Fitting an antibody to a ferredoxin:thioredoxin reductase

A surface that mixes charged side chains, exposed backbone and oily patches poses a chemical problem: a binder must cover it while making up for the water it strips from polar groups. Here that surface belongs to ferredoxin:thioredoxin reductase from Spirochaetaceae, and the binder is an antibody Fv. All structures and outcomes below are computed predictions, not measurements.

Target: MKQRTVEETQHFIDKAARHYGWVPVGDAQFRQRIAQGLTDNVNRYGYYLCPCRDGEGLRQEDRDIICPCTYAAPDIADYGQCFCGLFLSPEKSREGGDVSQIPERRPLER

Starting design: VH: EVQLQQSGAELVKAGASVKLSCPASGLKSDSLGIHWVKQRPEQGLEWIGRIVIEKGITKFDPKFQGKATITADTSSNTAYLQLSSLTSEDTAVYYCARRTSSALIYWGQGTTLTVSS VL: DIQMTQSSSSFSVSLGDRVTITCKATEDIFFGHAWYQQKPGSAPRLLISGNGALSTGVPSRFSGSGSGKDYTLSITSLQTEDVATYYCQQRDFGMYTFGGGTKLEIK

This is the structural model for those sequences.
Amino acid sequence: MKQRTVEETQHFIDKAARHYGWVPVGDAQFRQRIAQGLTDNVNRYGYYLCPCRDGEGLRQEDRDIICPCTYAAPDIADYGQCFCGLFLSPEKSREGGDVSQIPERRPLER
Amino acid sequence: EVQLQQSGAELVKAGASVKLSCPASGLKSDSLGIHWVKQRPEQGLEWIGRIVIEKGITKFDPKFQGKATITADTSSNTAYLQLSSLTSEDTAVYYCARRTSSALIYWGQGTTLTVSS
Amino acid sequence: DIQMTQSSSSFSVSLGDRVTITCKATEDIFFGHAWYQQKPGSAPRLLISGNGALSTGVPSRFSGSGSGKDYTLSITSLQTEDVATYYCQQRDFGMYTFGGGTKLEIK
């Protein structure tokens, strides 16, 4: 299979944000860290596994944390950002776009 | 319920290798994600590494690269830690642990390794 | 690599005390921190994970807080069974790092 580049992942991030009406985080260094983690994971596992959580390495078990994760929309609605801080609401982006830790919405025991 | 039943204590001569086992039961899936943690006598916890069982993908703390090898057997749901070129610094209790979404919640009872000269 | 430092290796405590254990990271932690309790002869026990969620069966007198580089574990009204060693831990980007531990000792 062809190896994905971090540049291709950056395009994926932009396309996903556009599709959902979100804005990617503005801090370029932070965005690059997340994008590299996603790139490593897609090349390792075959899907954009969340780099901010450990997955099982099986698509079926990891479905809820394939980027954008199933928790992103409610987290953005509640906090203006997703758990990883990669995607922001337009409002949070206009307010400066600083990311912070937010509560983990994924159940502790699955 | 998840249970991690580690192999029994080992007494091994310096310079040799040892392979510790961590059979798991009660898992919710066929995947076996296992972490290994070292604790020397009267000292703190050190993360060695982990394995994502189905793909055989490992990750290690840099200070254990070359020392530790982590493998797994999905048919028996068993993870293994192999330590090579043993020295007195390797005398420790070795725990296996399985995480949930955010933390190491299921721990084995530990295997005591004693390295003799 | 993010290193975790617990500046106090031990505290002398009395029953009923409010105890605060601190942990400092060398870099901001964004995605995962946890606290573990360990008694002699036993495996560590998870107390707190995520952004302060208590593990099953952990008494409510335990709480965790913090952000960025600075994290705390608090025990209100210390009880006999709380005398143990406590470890903080981070797991950003799949790398797990423990603090050096803080042992509680009865005065």

Binder residues are marked HC (heavy chain) or LC (light chain), and unmarked residues are the target's. Numbering runs sequentially along each chain, not by an antibody scheme. Each variant is made from and compared with the baseline, the best design so far.

HC Val52 grazes the target, while HC Arg99 forms a salt bridge with Asp54 near Arg106. Is the interaction likely to be reinforced by HC Val52→Thr/HC Arg99→His? Yes, likely greatly reinforced, and this becomes the baseline. HC Thr52 rests against Glu56, HC His99 keeps contact with Asp54 and Gly55, and new backbone hydrogen bonds reach Asp54 and Glu56. Less repulsion from Arg106 may contribute, though the two substitutions are not separated here.

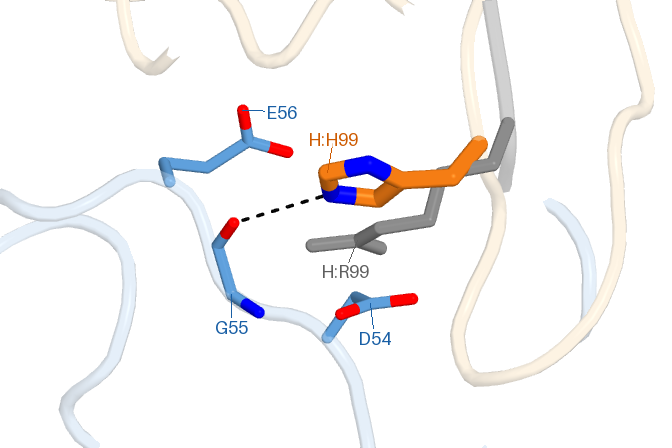
HC Arg99→His beside Asp54, Gly55 and Glu56, with the old side chain gray, the new one orange and target residues blue. These views use one predicted model apiece and draw its polar contacts as dashes; only those that persist from model to model count as bonds in the text.

LC Phe30 leans on the target's Phe30, and LC Arg91 bonds to Asp54 and the backbone from Pro51 to Arg53. What is the impact of LC Phe30→Leu/LC Arg91→Ile? Predicted binding strength is essentially unaffected, so the baseline stays. LC Leu30 adds contact with Arg33, while LC Ile91 hardly reaches the target. Perhaps the arginine's bonds only just repay the cost of burying its charge.

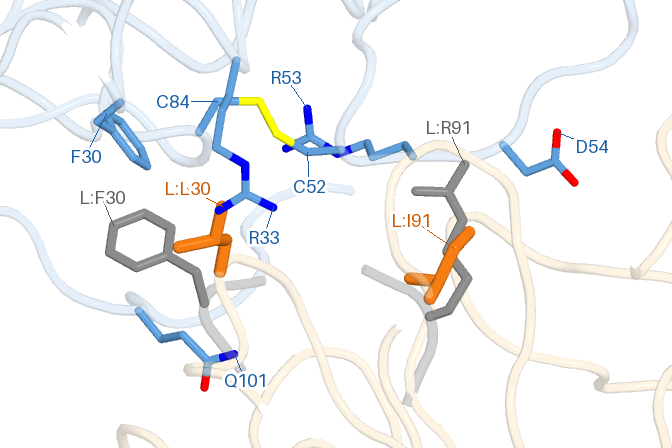
LC Phe30→Leu/LC Arg91→Ile near target Phe30, Arg33, Cys52, Arg53 and Asp54.

HC His99 and LC Tyr96 both engage Asp54, whereas LC Gly32 has no steady partner. Briefly: HC His99→Ala/LC Gly32→Asn/LC Tyr96→Phe and binding? Severely impaired, the model predicts. All three new residues merely skim the target. Stripping contacts from Asp54 is the likely cost, although HC His35 now hydrogen-bonds to it.

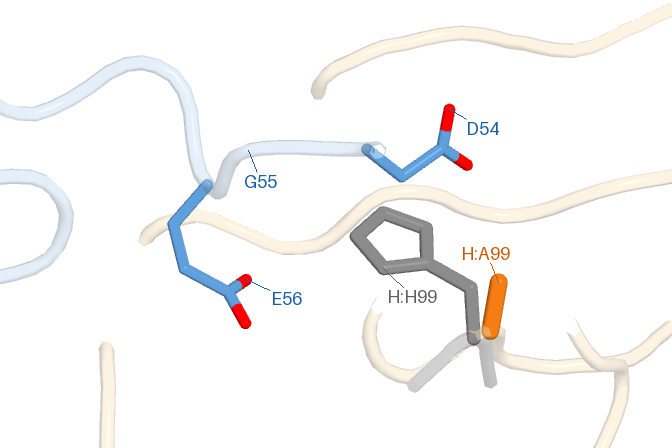
HC His99→Ala beside Asp54, Gly55 and Glu56.

LC Ile29 hydrogen-bonds to Gln101 through its backbone. With LC Ile29→Asn, does the binder hold on any differently? Not really; the predicted hold is about the same, and the baseline stands. The bond disappears, suggesting it contributes little.

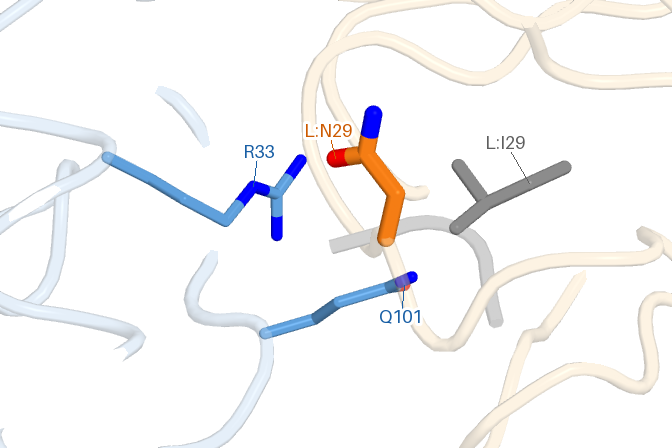
LC Ile29→Asn near Arg33 and Gln101.

HC Ser31 touches Leu58 and the Glu56 backbone, and HC Thr52 also meets Glu56. Should HC Ser31→Asn/HC Thr52→Arg be considered an upgrade or a downgrade? A large predicted downgrade. The model cannot place this variant reliably, so contacts offer no explanation. Arginine may simply be too bulky here.

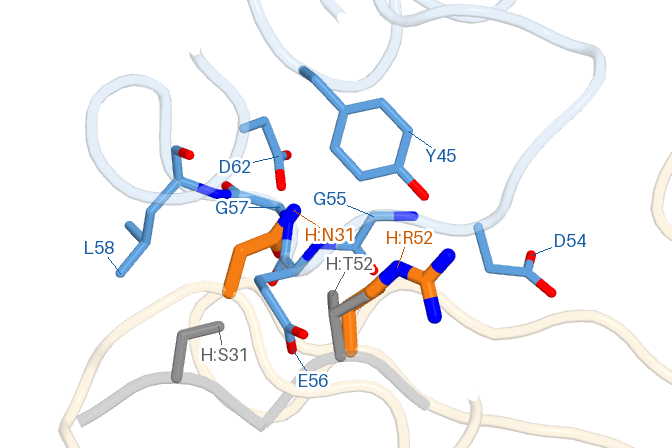
HC Ser31→Asn/HC Thr52→Arg laid onto the baseline's pose, near Tyr45, Glu56 and Leu58.

HC Lys28 brushes Arg110, LC Phe31 nestles among Phe30, Ile34, Cys52 and Cys84, and LC Phe93 covers Arg33 and Ile34. Is HC Lys28→Arg/LC Phe31→Leu/LC Phe93→His likely to reinforce the interaction? No, it is likely undermined. HC Arg28 pairs with Glu61 but sits near the positive Arg110. LC Leu31 shifts toward Phe83 and Gln101, and LC His93 makes little contact. Lost aromatic packing around Ile34 plausibly outweighs the new salt bridge.

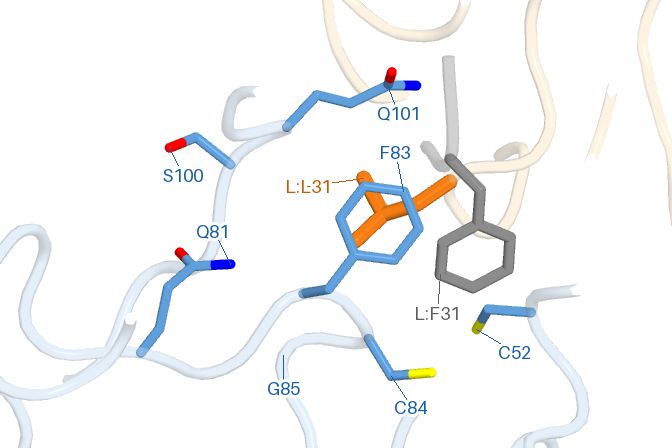
LC Phe31→Leu near Cys52, Phe83, Cys84 and Gln101.

LC Arg91 still bonds to Asp54 and the preceding backbone. What does LC Arg91→Phe do to binding strength? Predicted strength increases, and the substitution is carried forward. The ring lies against Cys52, Arg53 and Asp54. It probably covers surface that isoleucine cannot reach, without burying a charge as arginine does.

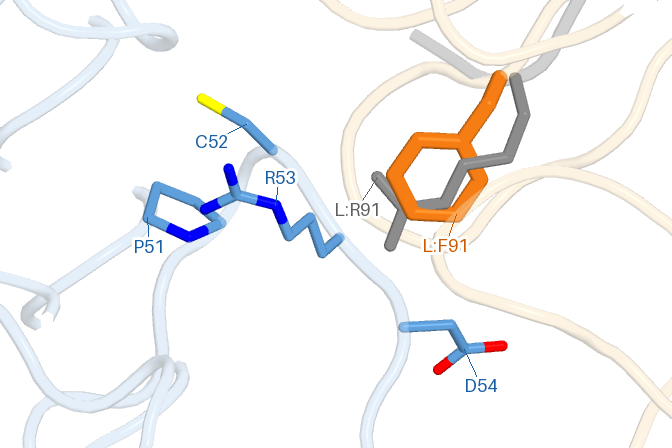
LC Arg91→Phe beside Pro51, Cys52, Arg53 and Asp54.

LC Asn51 contacts Gln101 and hydrogen-bonds to the Ile102 backbone. Briefly: LC Asn51→His and binding? No appreciable effect is predicted, so asparagine stays. Histidine preserves both contacts and adds packing against Phe83, apparently for little gain.

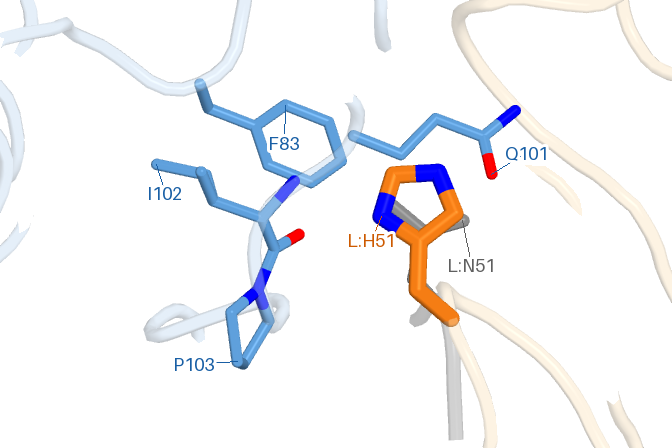
LC Asn51→His near Phe83, Gln101 and Ile102.

LC Asn51 bonds to Ile102, LC Thr56 grazes Glu109, and LC Phe93 covers Arg33 and Ile34. If we swap in LC Asn51→Arg/LC Thr56→Asn/LC Phe93→Ile, does the hold change? Yes, it is predicted to loosen. LC Asn56 gains a hydrogen bond to Glu109, but LC Arg51 loses the one to Ile102, and LC Ile93 settles on Gly37 instead of its former partners. Either loss could be responsible.

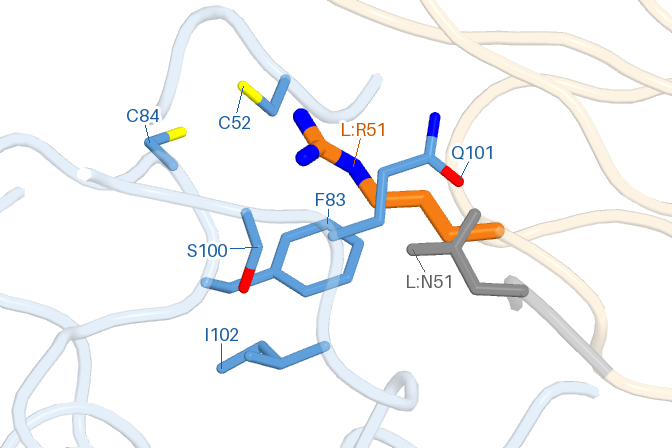
LC Asn51→Arg near Phe83, Gln101 and Ile102.

HC Ser31 and HC Arg98 engage Glu56, the latter by a salt bridge, while LC Phe31 contacts Ile34 and Cys52. Where does HC Ser31→Arg/HC Arg98→Trp/LC Phe31→Asn stand against the baseline? It is a large computed downgrade. HC Arg31 pairs with Glu61 but approaches Arg110, HC Trp98 finds no steady partner, and LC Asn31 bonds to the Phe83 and Ile102 backbones. These new bonds seem a poor trade for the Glu56 salt bridge and aromatic packing.

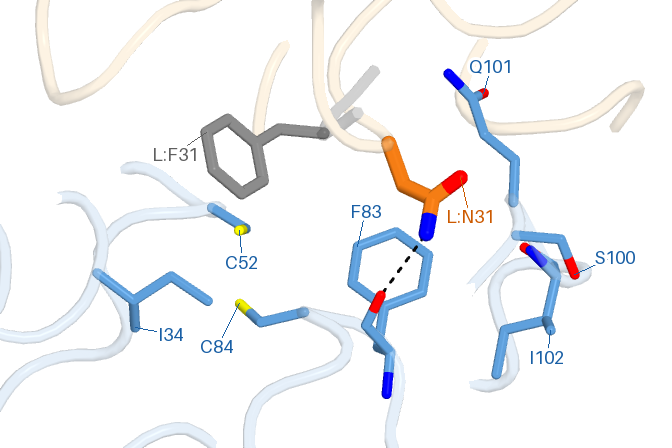
LC Phe31→Asn near Ile34, Cys52, Phe83 and Ile102.

LC Ser49, in the framework, scarcely reaches Leu108. Is LC Ser49→Ile likely to reinforce the interaction? No, it likely weakens it. Isoleucine packs against Leu108, and LC His33 gains a hydrogen bond to Gln101, so the contacts do not explain the decline.

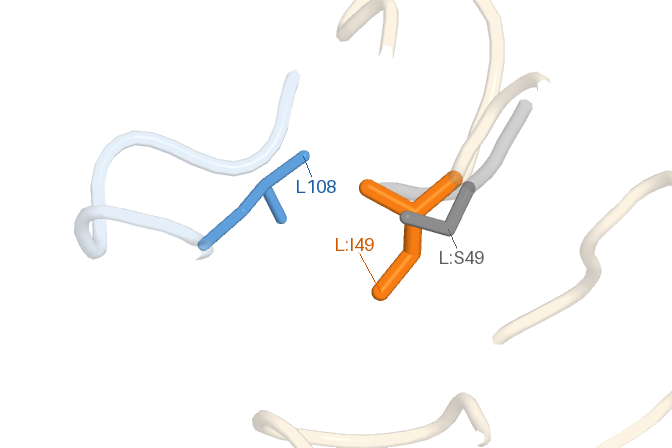
LC Ser49→Ile beside Leu108.

LC Phe93 lies across Arg33 and Ile34 on a target helix. What is the impact of LC Phe93→Arg? Predicted binding strength decreases. The arginine touches Gly37 and brings its charge close to Arg33, probably exchanging useful packing for repulsion.

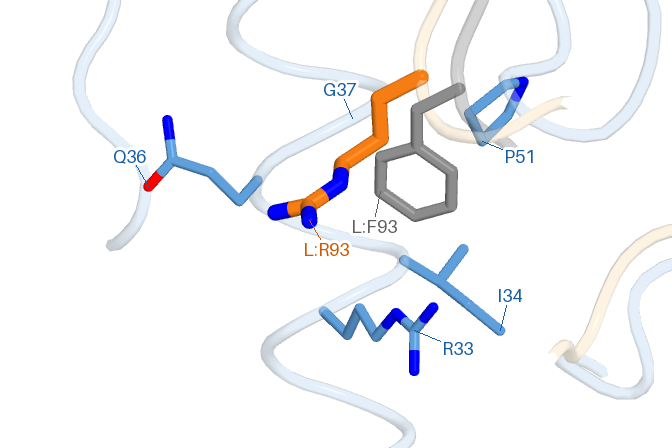
LC Phe93→Arg near Arg33, Ile34 and Gly37.

HC His99 touches Asp54 and bonds to the Gly55 backbone. Briefly: HC His99→Arg and binding? The reversion sharply impairs predicted binding. Arginine forms salt bridges with Asp54 and Glu56 but approaches Arg106 and Arg110, while HC Ser31 loses its contacts with Glu56 and Leu58. Repulsion and disturbed neighbors probably outweigh the bridges.

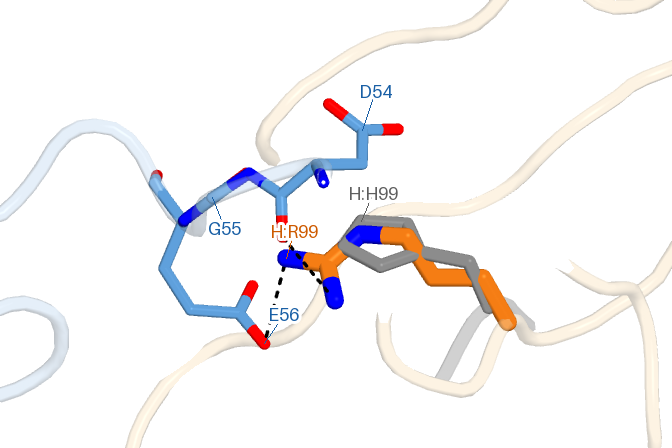
HC His99→Arg beside Asp54, Gly55 and Glu56.

The HC Gly33 backbone bonds to Glu56, LC Phe30 meets the target's Phe30, and LC Phe31 contacts Ile34 and Cys52. Does HC Gly33→Ala/LC Phe30→Leu/LC Phe31→Trp hold the target any differently? Yes, it is predicted to hold better and becomes the baseline. HC Ala33 keeps the bond, LC Leu30 adds Val99 and Ser100, and LC Trp31 spans Phe30, Cys52, Phe83 and Cys84. The larger ring may fill this hydrophobic patch better, though no substitution can be credited alone.

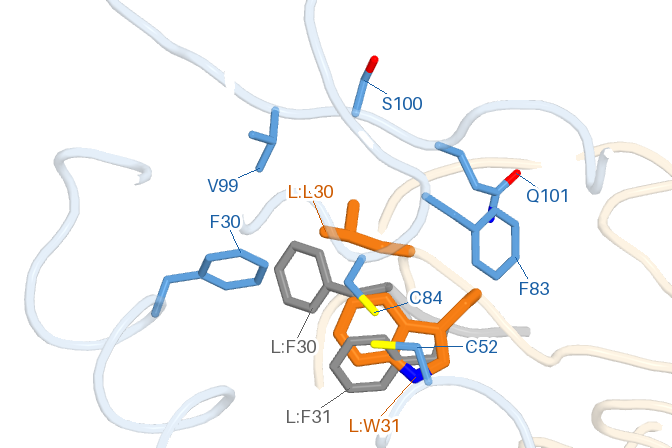
LC Phe30→Leu/LC Phe31→Trp among target Phe30, Cys52, Phe83, Cys84 and Val99.

HC Arg50 grips Asp54 and the Gly55 and Glu56 backbones, HC Ile57 rests on Arg44 and Tyr45, and HC Thr100 bonds to the Leu108 backbone. Is HC Arg50→Tyr/HC Ile57→Val/HC Thr100→Asn a step up, down or sideways? A long step down, by prediction. HC Val57 and HC Asn100 keep their partners, but HC Tyr50 bonds to Tyr45 instead. Releasing the acidic loop is the likeliest cause.

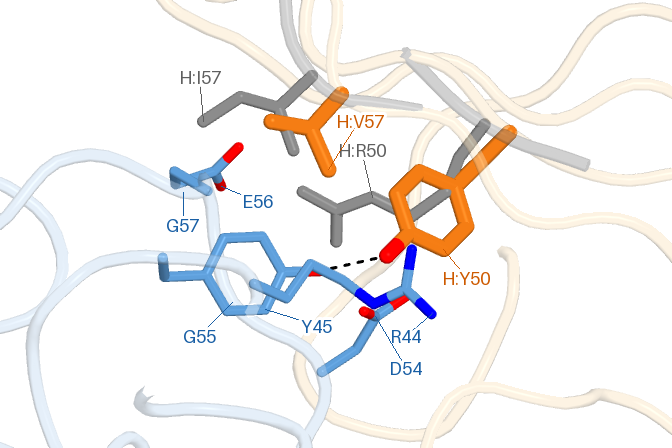
HC Arg50→Tyr/HC Ile57→Val near Arg44, Tyr45, Asp54 and Glu56.

The best design therefore carries HC Gly33→Ala/HC Val52→Thr/HC Arg99→His/LC Phe30→Leu/LC Phe31→Trp/LC Arg91→Phe. It is predicted to bind far better than the start, with a confidently modelled interface.

Final design: VH: EVQLQQSGAELVKAGASVKLSCPASGLKSDSLAIHWVKQRPEQGLEWIGRITIEKGITKFDPKFQGKATITADTSSNTAYLQLSSLTSEDTAVYYCARHTSSALIYWGQGTTLTVSS VL: DIQMTQSSSSFSVSLGDRVTITCKATEDILWGHAWYQQKPGSAPRLLISGNGALSTGVPSRFSGSGSGKDYTLSITSLQTEDVATYYCQQFDFGMYTFGGGTKLEIK

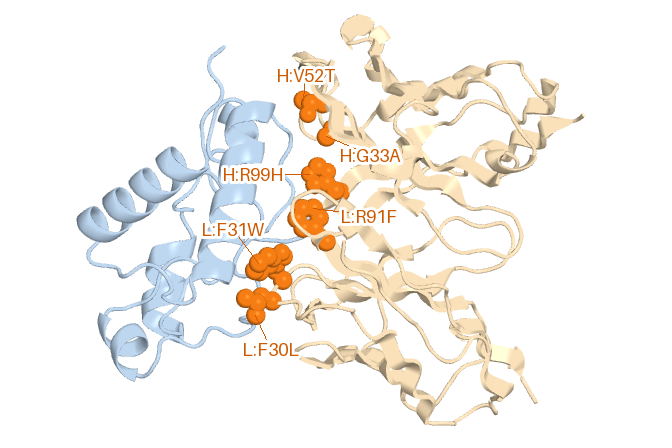
The final complex, target pale blue and binder pale orange, with side chains that differ from the start as orange spheres.

The predictions favor polar partners around the loop from Asp54 to Glu56: arginines at HC 50 and HC 98, a compact threonine at HC 52, and tyrosine at LC 96, all inferred from combined substitutions. At HC 99, histidine is clearly preferred to arginine.

They also favor aromatic rings at LC 91 over Cys52 to Asp54, at LC 93 against Arg33 and Ile34, and probably at LC 31 in the hydrophobic patch. LC 29 tolerates asparagine, and LC 51 accepts a histidine that keeps its backbone bond. They argue against isoleucine at LC 49, giving up those rings, and adding positive charge near Arg33, Arg106 or Arg110, even when it brings a salt bridge.